Interviewer: What is the target?

Designer: It is an excisionase-family DNA binding domain from Roseovarius, possibly one domain of a larger protein.

Interviewer: And the site?

Designer: A largely helical surface mixing hydrophobic and polar side chains, bound in the model by a nanobody. All structures and binding effects here are computed, not measured.

Interviewer: The target sequence is: MMNSKRKKVFFSIKEVADTLGVNERTVRRWITVGDLSGHRVGRQWRISLQDIEAFLSERYSRAHATSAKVLFWNV

The starting nanobody, numbered sequentially rather than by an antibody scheme, is: EVQLLESGGGLVQPGGSLRLSCAASGRTFSILIMAWFRQAPGKERELVSEILLFGSTKYADSVKGRFTISRDNSKNTLYLQMNSLKPEDTAVYYCNAFRFTDDGGDDYWGQGTLVTVSS

A model of the two together, with the target as the first chain:
Amino acid sequence: MMNSKRKKVFFSIKEVADTLGVNERTVRRWITVGDLSGHRVGRQWRISLQDIEAFLSERYSRAHATSAKVLFWNV
Amino acid sequence: EVQLLESGGGLVQPGGSLRLSCAASGRTFSILIMAWFRQAPGKERELVSEILLFGSTKYADSVKGRFTISRDNSKNTLYLQMNSLKPEDTAVYYCNAFRFTDDGGDDYWGQGTLVTVSS
């Protein structure tokens, strides 16, 4: 069966982790706490490009908001 | 370690244009979220524009349609093209880079470049 060409619109947990340079456990934690949205297909997560971009933008904004006290607690 | 160096600021008349550059040194440029912030005298630093890992961009409402953020990964450089400049754009402009880590993130700032828009 020939693979159709399609844009990469979904990422696995491993692919997100590799892209960001973090551990897969970290990506799973983001999903578990609800910060990163995704869809389950069987036992695998599928994370849309749109969900990744929303997560990145939200986390970046939170890190640099005038109220950045959450970052101090994680250090 | 990432070091950031801004350039391209200066004095310009209203309606003019400037292009800011931010040269990054380091080996992990491609995994950085990058952004421009600005700080006017007596005001808090504010986000002007950001560019995400996959190339999506966001702009503050006050600069939409006038400013364009871009990055060149082959040159490890972030740009901000500023057109139709107004006196209220006067500020020190800072380059920022952010790298996610398992515990949060690493944050890097440049020293800033001054942009003055005045007749």
């Amino acid at each position: 069966m020939m693979n159709s060409k399609r844009k990469k619109v979904f990422f696995s947990i491993k692919e997100v982790a590799d892209t960001l340079g973090v551990n897969e456990r970290t990506v799973r934690r983001w999903i578990t706490v609800g910060d990163l949205s995704g869809h389950r297909v069987g036992r695998q997560w599928r994370i849309s490009l749109q969900d990744i971009e929303a997560f990145l933008s939200e986390r970046y904004s939170r890190a640099h908001a005038t109220s950045a006290k959450v970052l101090f607690w994680n250090v | 370690e990432v070091q950031l160096l801004e350039s391209g600021g200066g004095l310009v008349q209203p309606g003019g244009s400037l292009r800011l550059s931010c040269a990054a040194s380091g080996r992990t440029f491609s995994i950085l979220i990058m952004a421009w912030f600005r700080q006017a005298p007596g005001k808090e630093r504010e986000l002007v524009s950001e560019i995400l890992l996959f190339g999506s961009t966001k702009y503050a409402d006050s600069v939409k349609g006038r400013f364009t953020i871009s990055r060149d990964n082959s040159k490890n450089t972030l740009y901000l093209q500023m057109n139709s400049l107004k006196p209220e754009d006067t500020a020190v402009y800072y380059c920022n880079a952010f790298r996610f880590t398992d515990d949060g993130g690493d944050d890097y700032w440049g020293q800033g470049t001054l942009v003055t828009v005045s007749s």

In the first trial, is binding gained or reduced with D102N?

Designer: Neither; predicted binding is about unchanged, so the starting design remains the parent, the best design so far. In CDR3, the binder's D102 touches the target's V22 and hydrogen-bonds to N23, T26 and R29. Asparagine keeps all of that, suggesting the negative charge is dispensable.

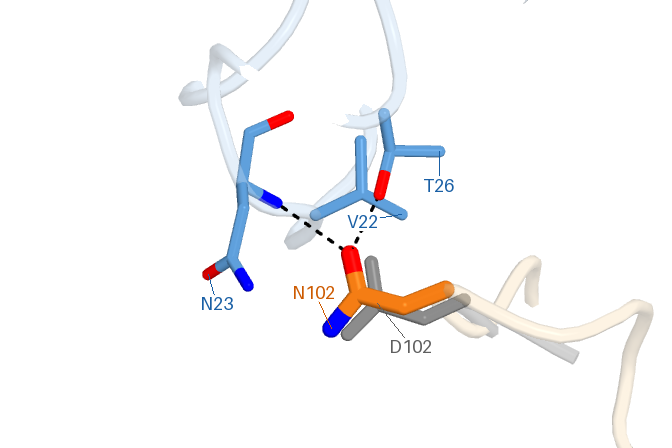
Close-up of D102N, with the old side chain gray, the new one orange, and target residues V22, N23 and T26 blue. The close-ups each come from a single predicted structure, whose polar contacts are dashed; the text follows the consensus of the predictions, so the two can differ.

Interviewer: Is the variant with A35T and D102G a poorer binder than the parent?

Designer: Yes, far poorer in the prediction, and both edits are dropped. The binder's A35, in CDR1, lies against the target's Y60. Threonine adds bulk there, while glycine removes the hydrogen-bonding side chain at 102. Either could hurt, but the model cannot place this variant reliably, so the cause stays open.

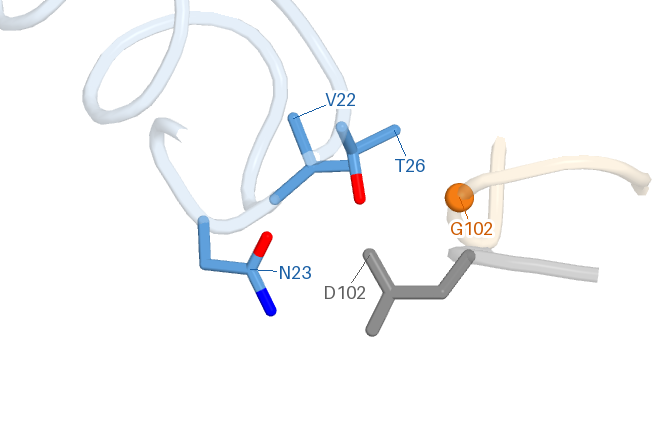
Close-up of D102G, with target residues V22, N23 and T26.

Interviewer: In the model, does L53P tighten or loosen the complex?

Designer: It tightens it, and this variant becomes the parent. The CDR2 leucine touches the target's L20 and L56; proline keeps only L20. The nanobody shifts, bringing its I31 against the target's L20 and G21 and its F54 against V16, while some contacts along the target's L56 to Y60 stretch disappear. Proline restricts the backbone, so it may hold the loop in a shape that fits better.

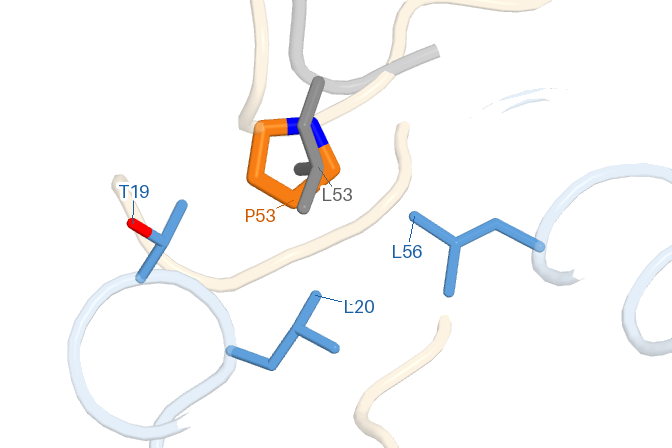
Close-up of L53P, with target residues T19, L20 and L56.

Interviewer: Is the P53K variant a stronger binder than that parent?

Designer: No, it is predicted to be weaker, so proline stays. Lysine gives up the contact with the target's L20 and finds no lasting partner. The pose moves again, and the binder's I31 loses L20 and G21 as its L32 moves in. A flexible, charged side chain probably suits this hydrophobic spot less than proline does.

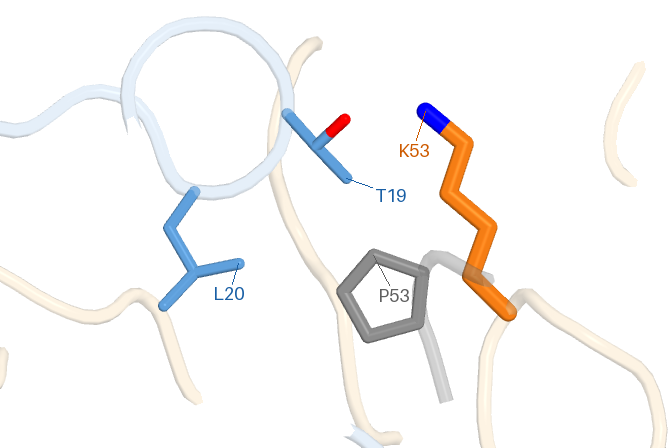
Close-up of P53K, with target residues T19 and L20.

Interviewer: Is the variant with E50Y and F54V worse at binding?

Designer: No, it's predicted to be better, and both CDR2 edits are carried forward. The binder's E50 hydrogen-bonds to the target's S57 and touches Y60; tyrosine instead meets the aromatic rings of Y60, F72 and W73. In the shifted pose, the binder's L47 and K58 also reach that tail of the target. Meanwhile, F54 fills a broad hydrophobic patch, of which valine retains just the target's F11 and L49. The new aromatic cluster is a plausible reason for the gain, but neither edit is tested alone.

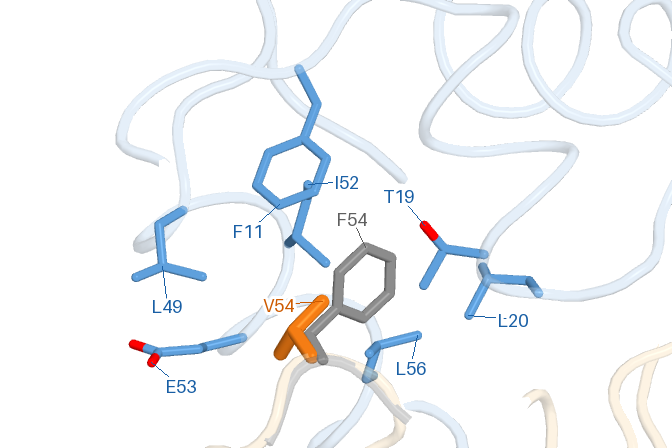
Close-up of F54V, with target residues F11, T19, L20, L49, I52, E53 and L56.

Interviewer: With F98Y and D102Q in CDR3, is binding better, worse or the same?

Designer: About the same by prediction, so the parent stands. Tyrosine at 98 keeps the target's Y60 and A63 and trades R59 for H64. In this parent, the binder's D102 has a salt bridge to the target's R29 and a hydrogen bond to T26. Glutamine loses both bonds, but still touches those residues and keeps a backbone bond to W30. The pair is tolerated, though one edit could be offsetting the other.

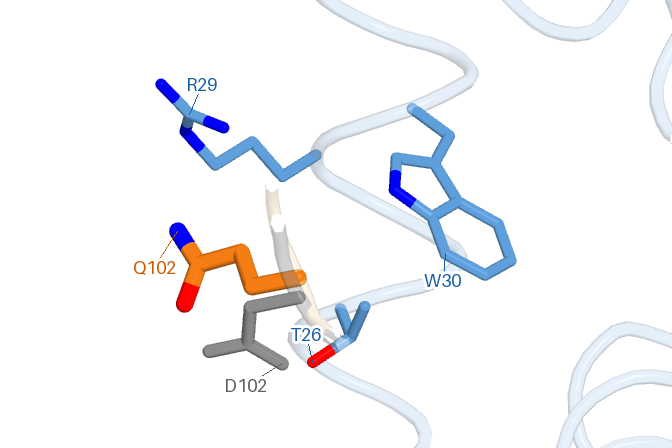
Close-up of D102Q, with target residues T26, R29 and W30.

Interviewer: Is binding gained or reduced with D103E?

Designer: Neither; the computed binding is much the same, and the edit is not kept. This CDR3 aspartate only grazes the target's R59, and glutamate only grazes R29. An acid near arginines sounds useful, but such fleeting contact presumably contributes little.

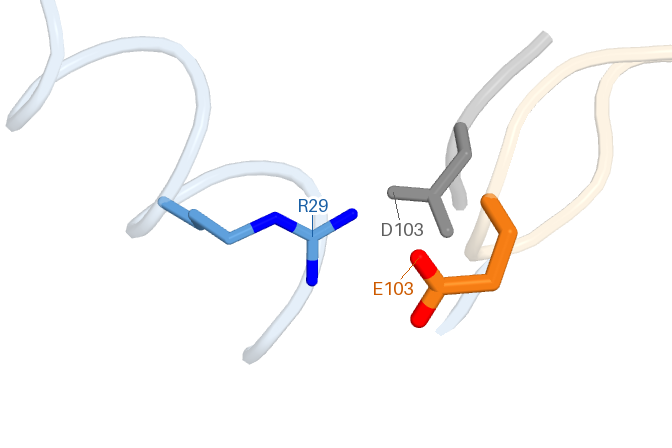
Close-up of D103E, with target residue R29.

Interviewer: Is the N96L variant a poorer binder?

Designer: Yes, it is expected to be much poorer, and asparagine stays. At the base of CDR3, the binder's N96 hydrogen-bonds to the target's Y60. Leucine is similar in size and still touches the ring, but its side chain cannot make that bond. The pose shifts, and the binder's A35 and F37 lose the target's Y60 and H64, respectively. The bond may help seat the nanobody.

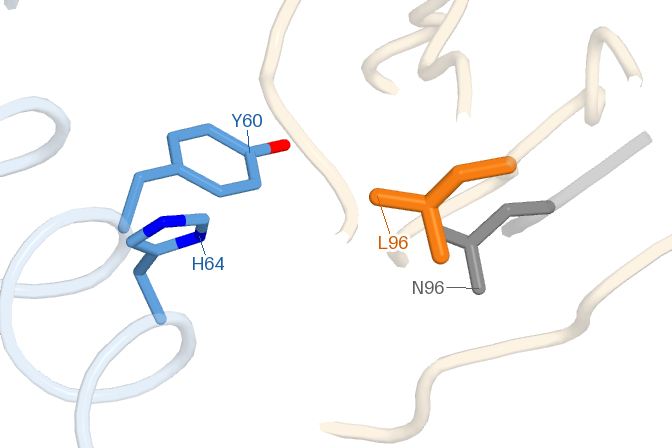
Close-up of N96L, with target residues Y60 and H64.

Interviewer: Do Y50S and L52G together tighten or loosen the modelled complex?

Designer: They loosen it, and both are discarded. The binder's Y50 rests against the target's Y60, F72 and W73, and its L52 against E53 and L56. Neither serine nor glycine holds a consistent contact, and the pose changes. Stripping this much surface from CDR2 probably explains the loss, though I cannot divide it between the edits.

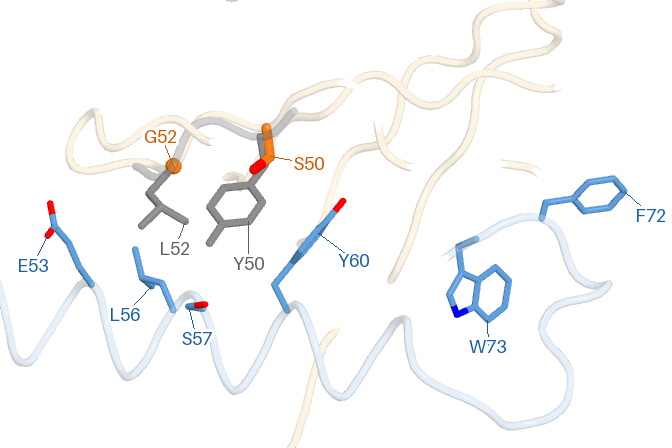
Close-up of Y50S and L52G, with target residues E53, L56, S57, Y60, F72 and W73.

Interviewer: On the current parent, does D102N give a stronger binder?

Designer: No, an equivalent one in the model, so aspartate remains. Asparagine gives up the salt bridge to the target's R29, keeps the hydrogen bond to T26, and makes backbone-mediated bonds with N23 and R29. As in the first trial, a neutral polar group seems to serve about as well as the charge.

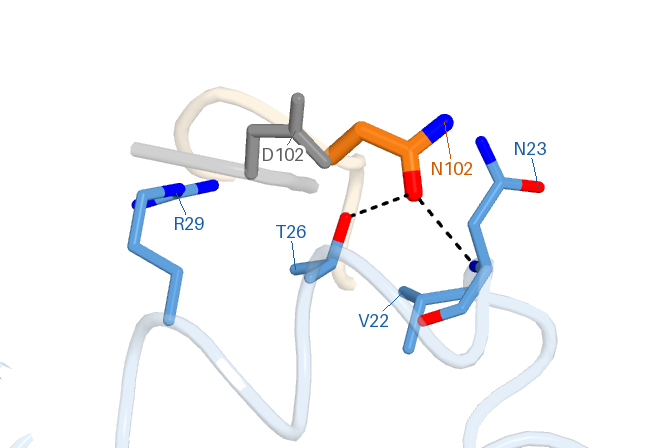
Close-up of D102N, with target residues V22, N23, T26 and R29.

Interviewer: Is the I31Q variant worse at binding?

Designer: No, the predictions are comparable, and the parent is unchanged. This CDR1 isoleucine lies along the target's T19, L20 and G21. Glutamine covers the same stretch and adds a hydrogen bond to the backbone of D18, while the binder's K58 loses the target's W73. An extra hydrogen bond need not help, since polar groups must give up bonds to water to form it.

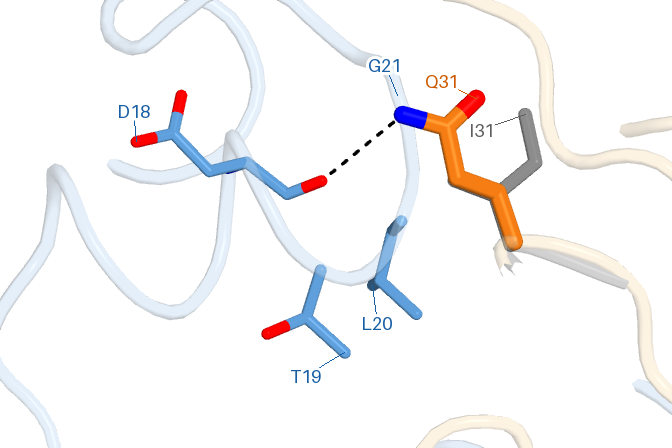
Close-up of I31Q, with target residues D18, T19, L20 and G21.

Interviewer: Is binding better, worse or the same with Y50K and N96M?

Designer: Far worse, as modelled, so neither is kept. Lysine at 50 touches the target's W73 and bonds to its backbone, but abandons Y60 and F72. Methionine at 96 touches Y60 and W73 without asparagine's hydrogen bond. The nanobody shifts, and its I33 and A35 come off Y60. This echoes N96L, although losing the aromatic ring at 50 may matter too.

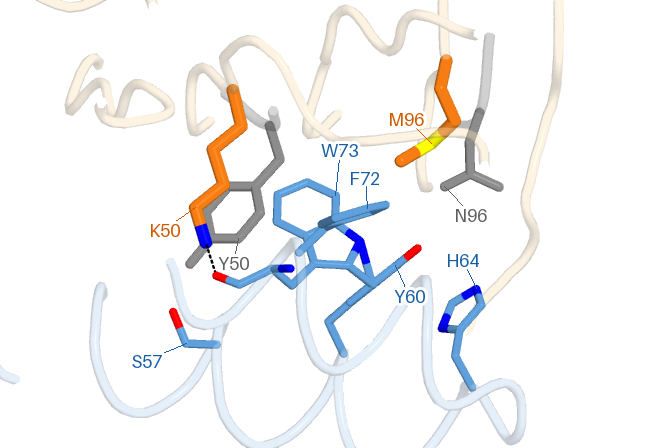
Close-up of Y50K and N96M, with target residues S57, Y60, H64, F72 and W73.

Interviewer: Is binding gained or reduced with I33L?

Designer: Gained, according to the prediction, and this becomes the parent. Both isomers at this CDR1 position touch the target's Y60. Elsewhere, the binder's T101 gains a backbone hydrogen bond to the target's R59, while its A35, F37 and F98 each lose a contact. Leucine branches farther from the backbone and may fit the ring better, but the contacts do not clearly explain the gain.

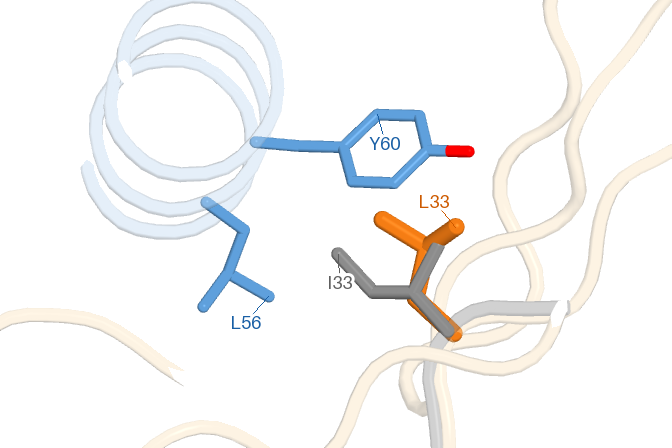
Close-up of I33L, with target residues L56 and Y60.

Interviewer: Is the variant with S56H and G104S a poorer binder?

Designer: No, it is predicted to be equivalent, and the parent stays. In CDR2, histidine still touches the target's E53 but loses serine's hydrogen bond to it. In CDR3, serine loses glycine's backbone bond to the target's R59 and merely brushes R59 and A63. The binder's D107 gains some contact with the target's H64. Neither lost bond appears essential.

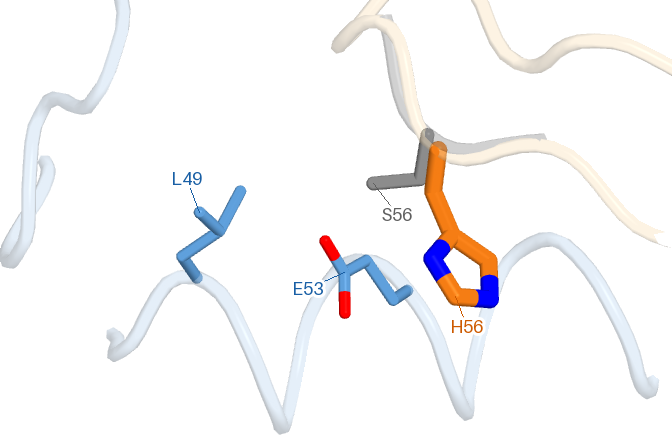
Close-up of S56H, with target residues L49 and E53.

Interviewer: Do N96R and D103E tighten or loosen the computed complex?

Designer: They loosen it, and are dropped. Glutamate at 103 goes from aspartate's glancing contact to a salt bridge with the target's R29. Arginine at 96, however, touches Y60 without the hydrogen bond, and the binder's G104 and D107 lose their bonds to the target's R59 and H64. D103E alone makes little difference on an earlier parent, so I suspect N96R.

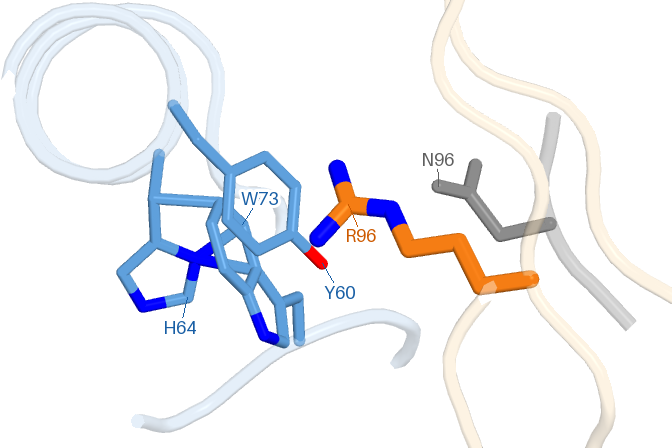
Close-up of N96R, with target residues Y60, H64 and W73.

Interviewer: Is the I31V variant a stronger binder?

Designer: No, its predicted binding is similar, and isoleucine is retained. The smaller valine keeps the target's L20 and G21 and also touches T19. Together with the glutamine result, this suggests some latitude in size and polarity here.

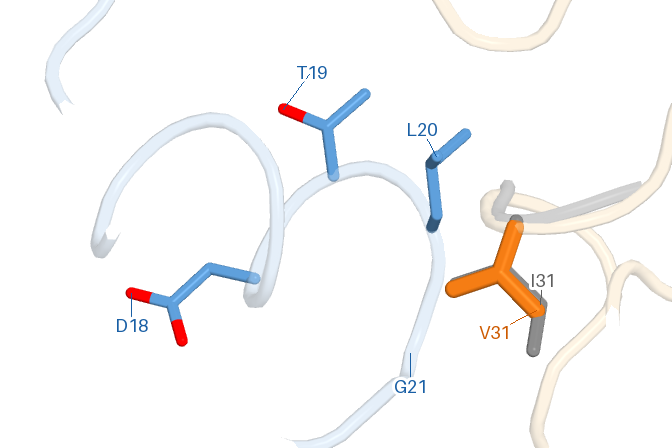
Close-up of I31V, with target residues D18, T19, L20 and G21.

Interviewer: Is the variant with I31R and F98L worse at binding?

Designer: Yes, it is predicted to be worse, so the parent holds. Arginine at 31 still touches the target's L20 and G21, and leucine at 98 still touches Y60 and A63. The binder's D107 loses its hydrogen bond to the target's H64, while some hydrophobic contacts appear elsewhere. The added charge or the missing ring could be responsible; the contacts do not settle it.

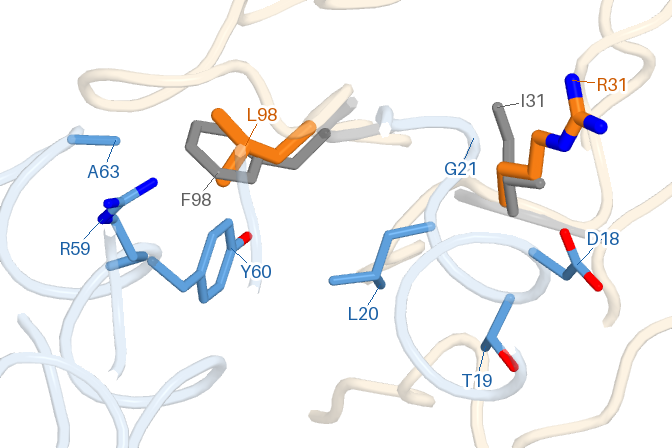
Close-up of I31R and F98L, with target residues D18, T19, L20, G21, R59, Y60 and A63.

Interviewer: Which design is best overall?

Designer: The one carrying I33L, E50Y, L53P and F54V. It has a confidently modelled interface and is predicted to bind far better than the start.

Its sequence is: EVQLLESGGGLVQPGGSLRLSCAASGRTFSILLMAWFRQAPGKERELVSYILPVGSTKYADSVKGRFTISRDNSKNTLYLQMNSLKPEDTAVYYCNAFRFTDDGGDDYWGQGTLVTVSS

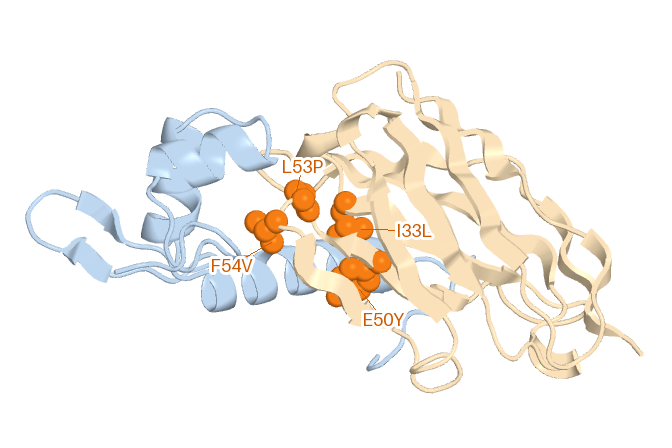
The whole final complex, with the target pale blue, the binder pale orange, and side chains that differ from the start as orange spheres.

Interviewer: What does this target want from a binder?

Designer: The predictions favor surrounding the target's Y60 with the binder's hydrophobic L33, aromatic F37, Y50 and F98, and hydrogen-bonding N96. They also favor reaching the target's tail: the binder's Y50 and L47 meet W73, and framework residues 45 and 47 make backbone bonds with L71.

In CDR2, they favor leucine at 52 against the target's E53 and L56, and proline at 53 against L20. Valine at 54 suffices beside the target's F11 and L49, at least with Y50 present. Position 102 accepts an acid or an amide near the target's T26 and R29, and positions 31, 56, 103 and 104 allow some variation.

Above all, the predictions argue against replacing the binder's N96, since every variant lacking it fares worse. They also disfavor lysine at 53, shrinking 50 and 52 together, and the pairs A35T with D102G and I31R with F98L. An added salt bridge or hydrogen bond is no guarantee of better predicted binding.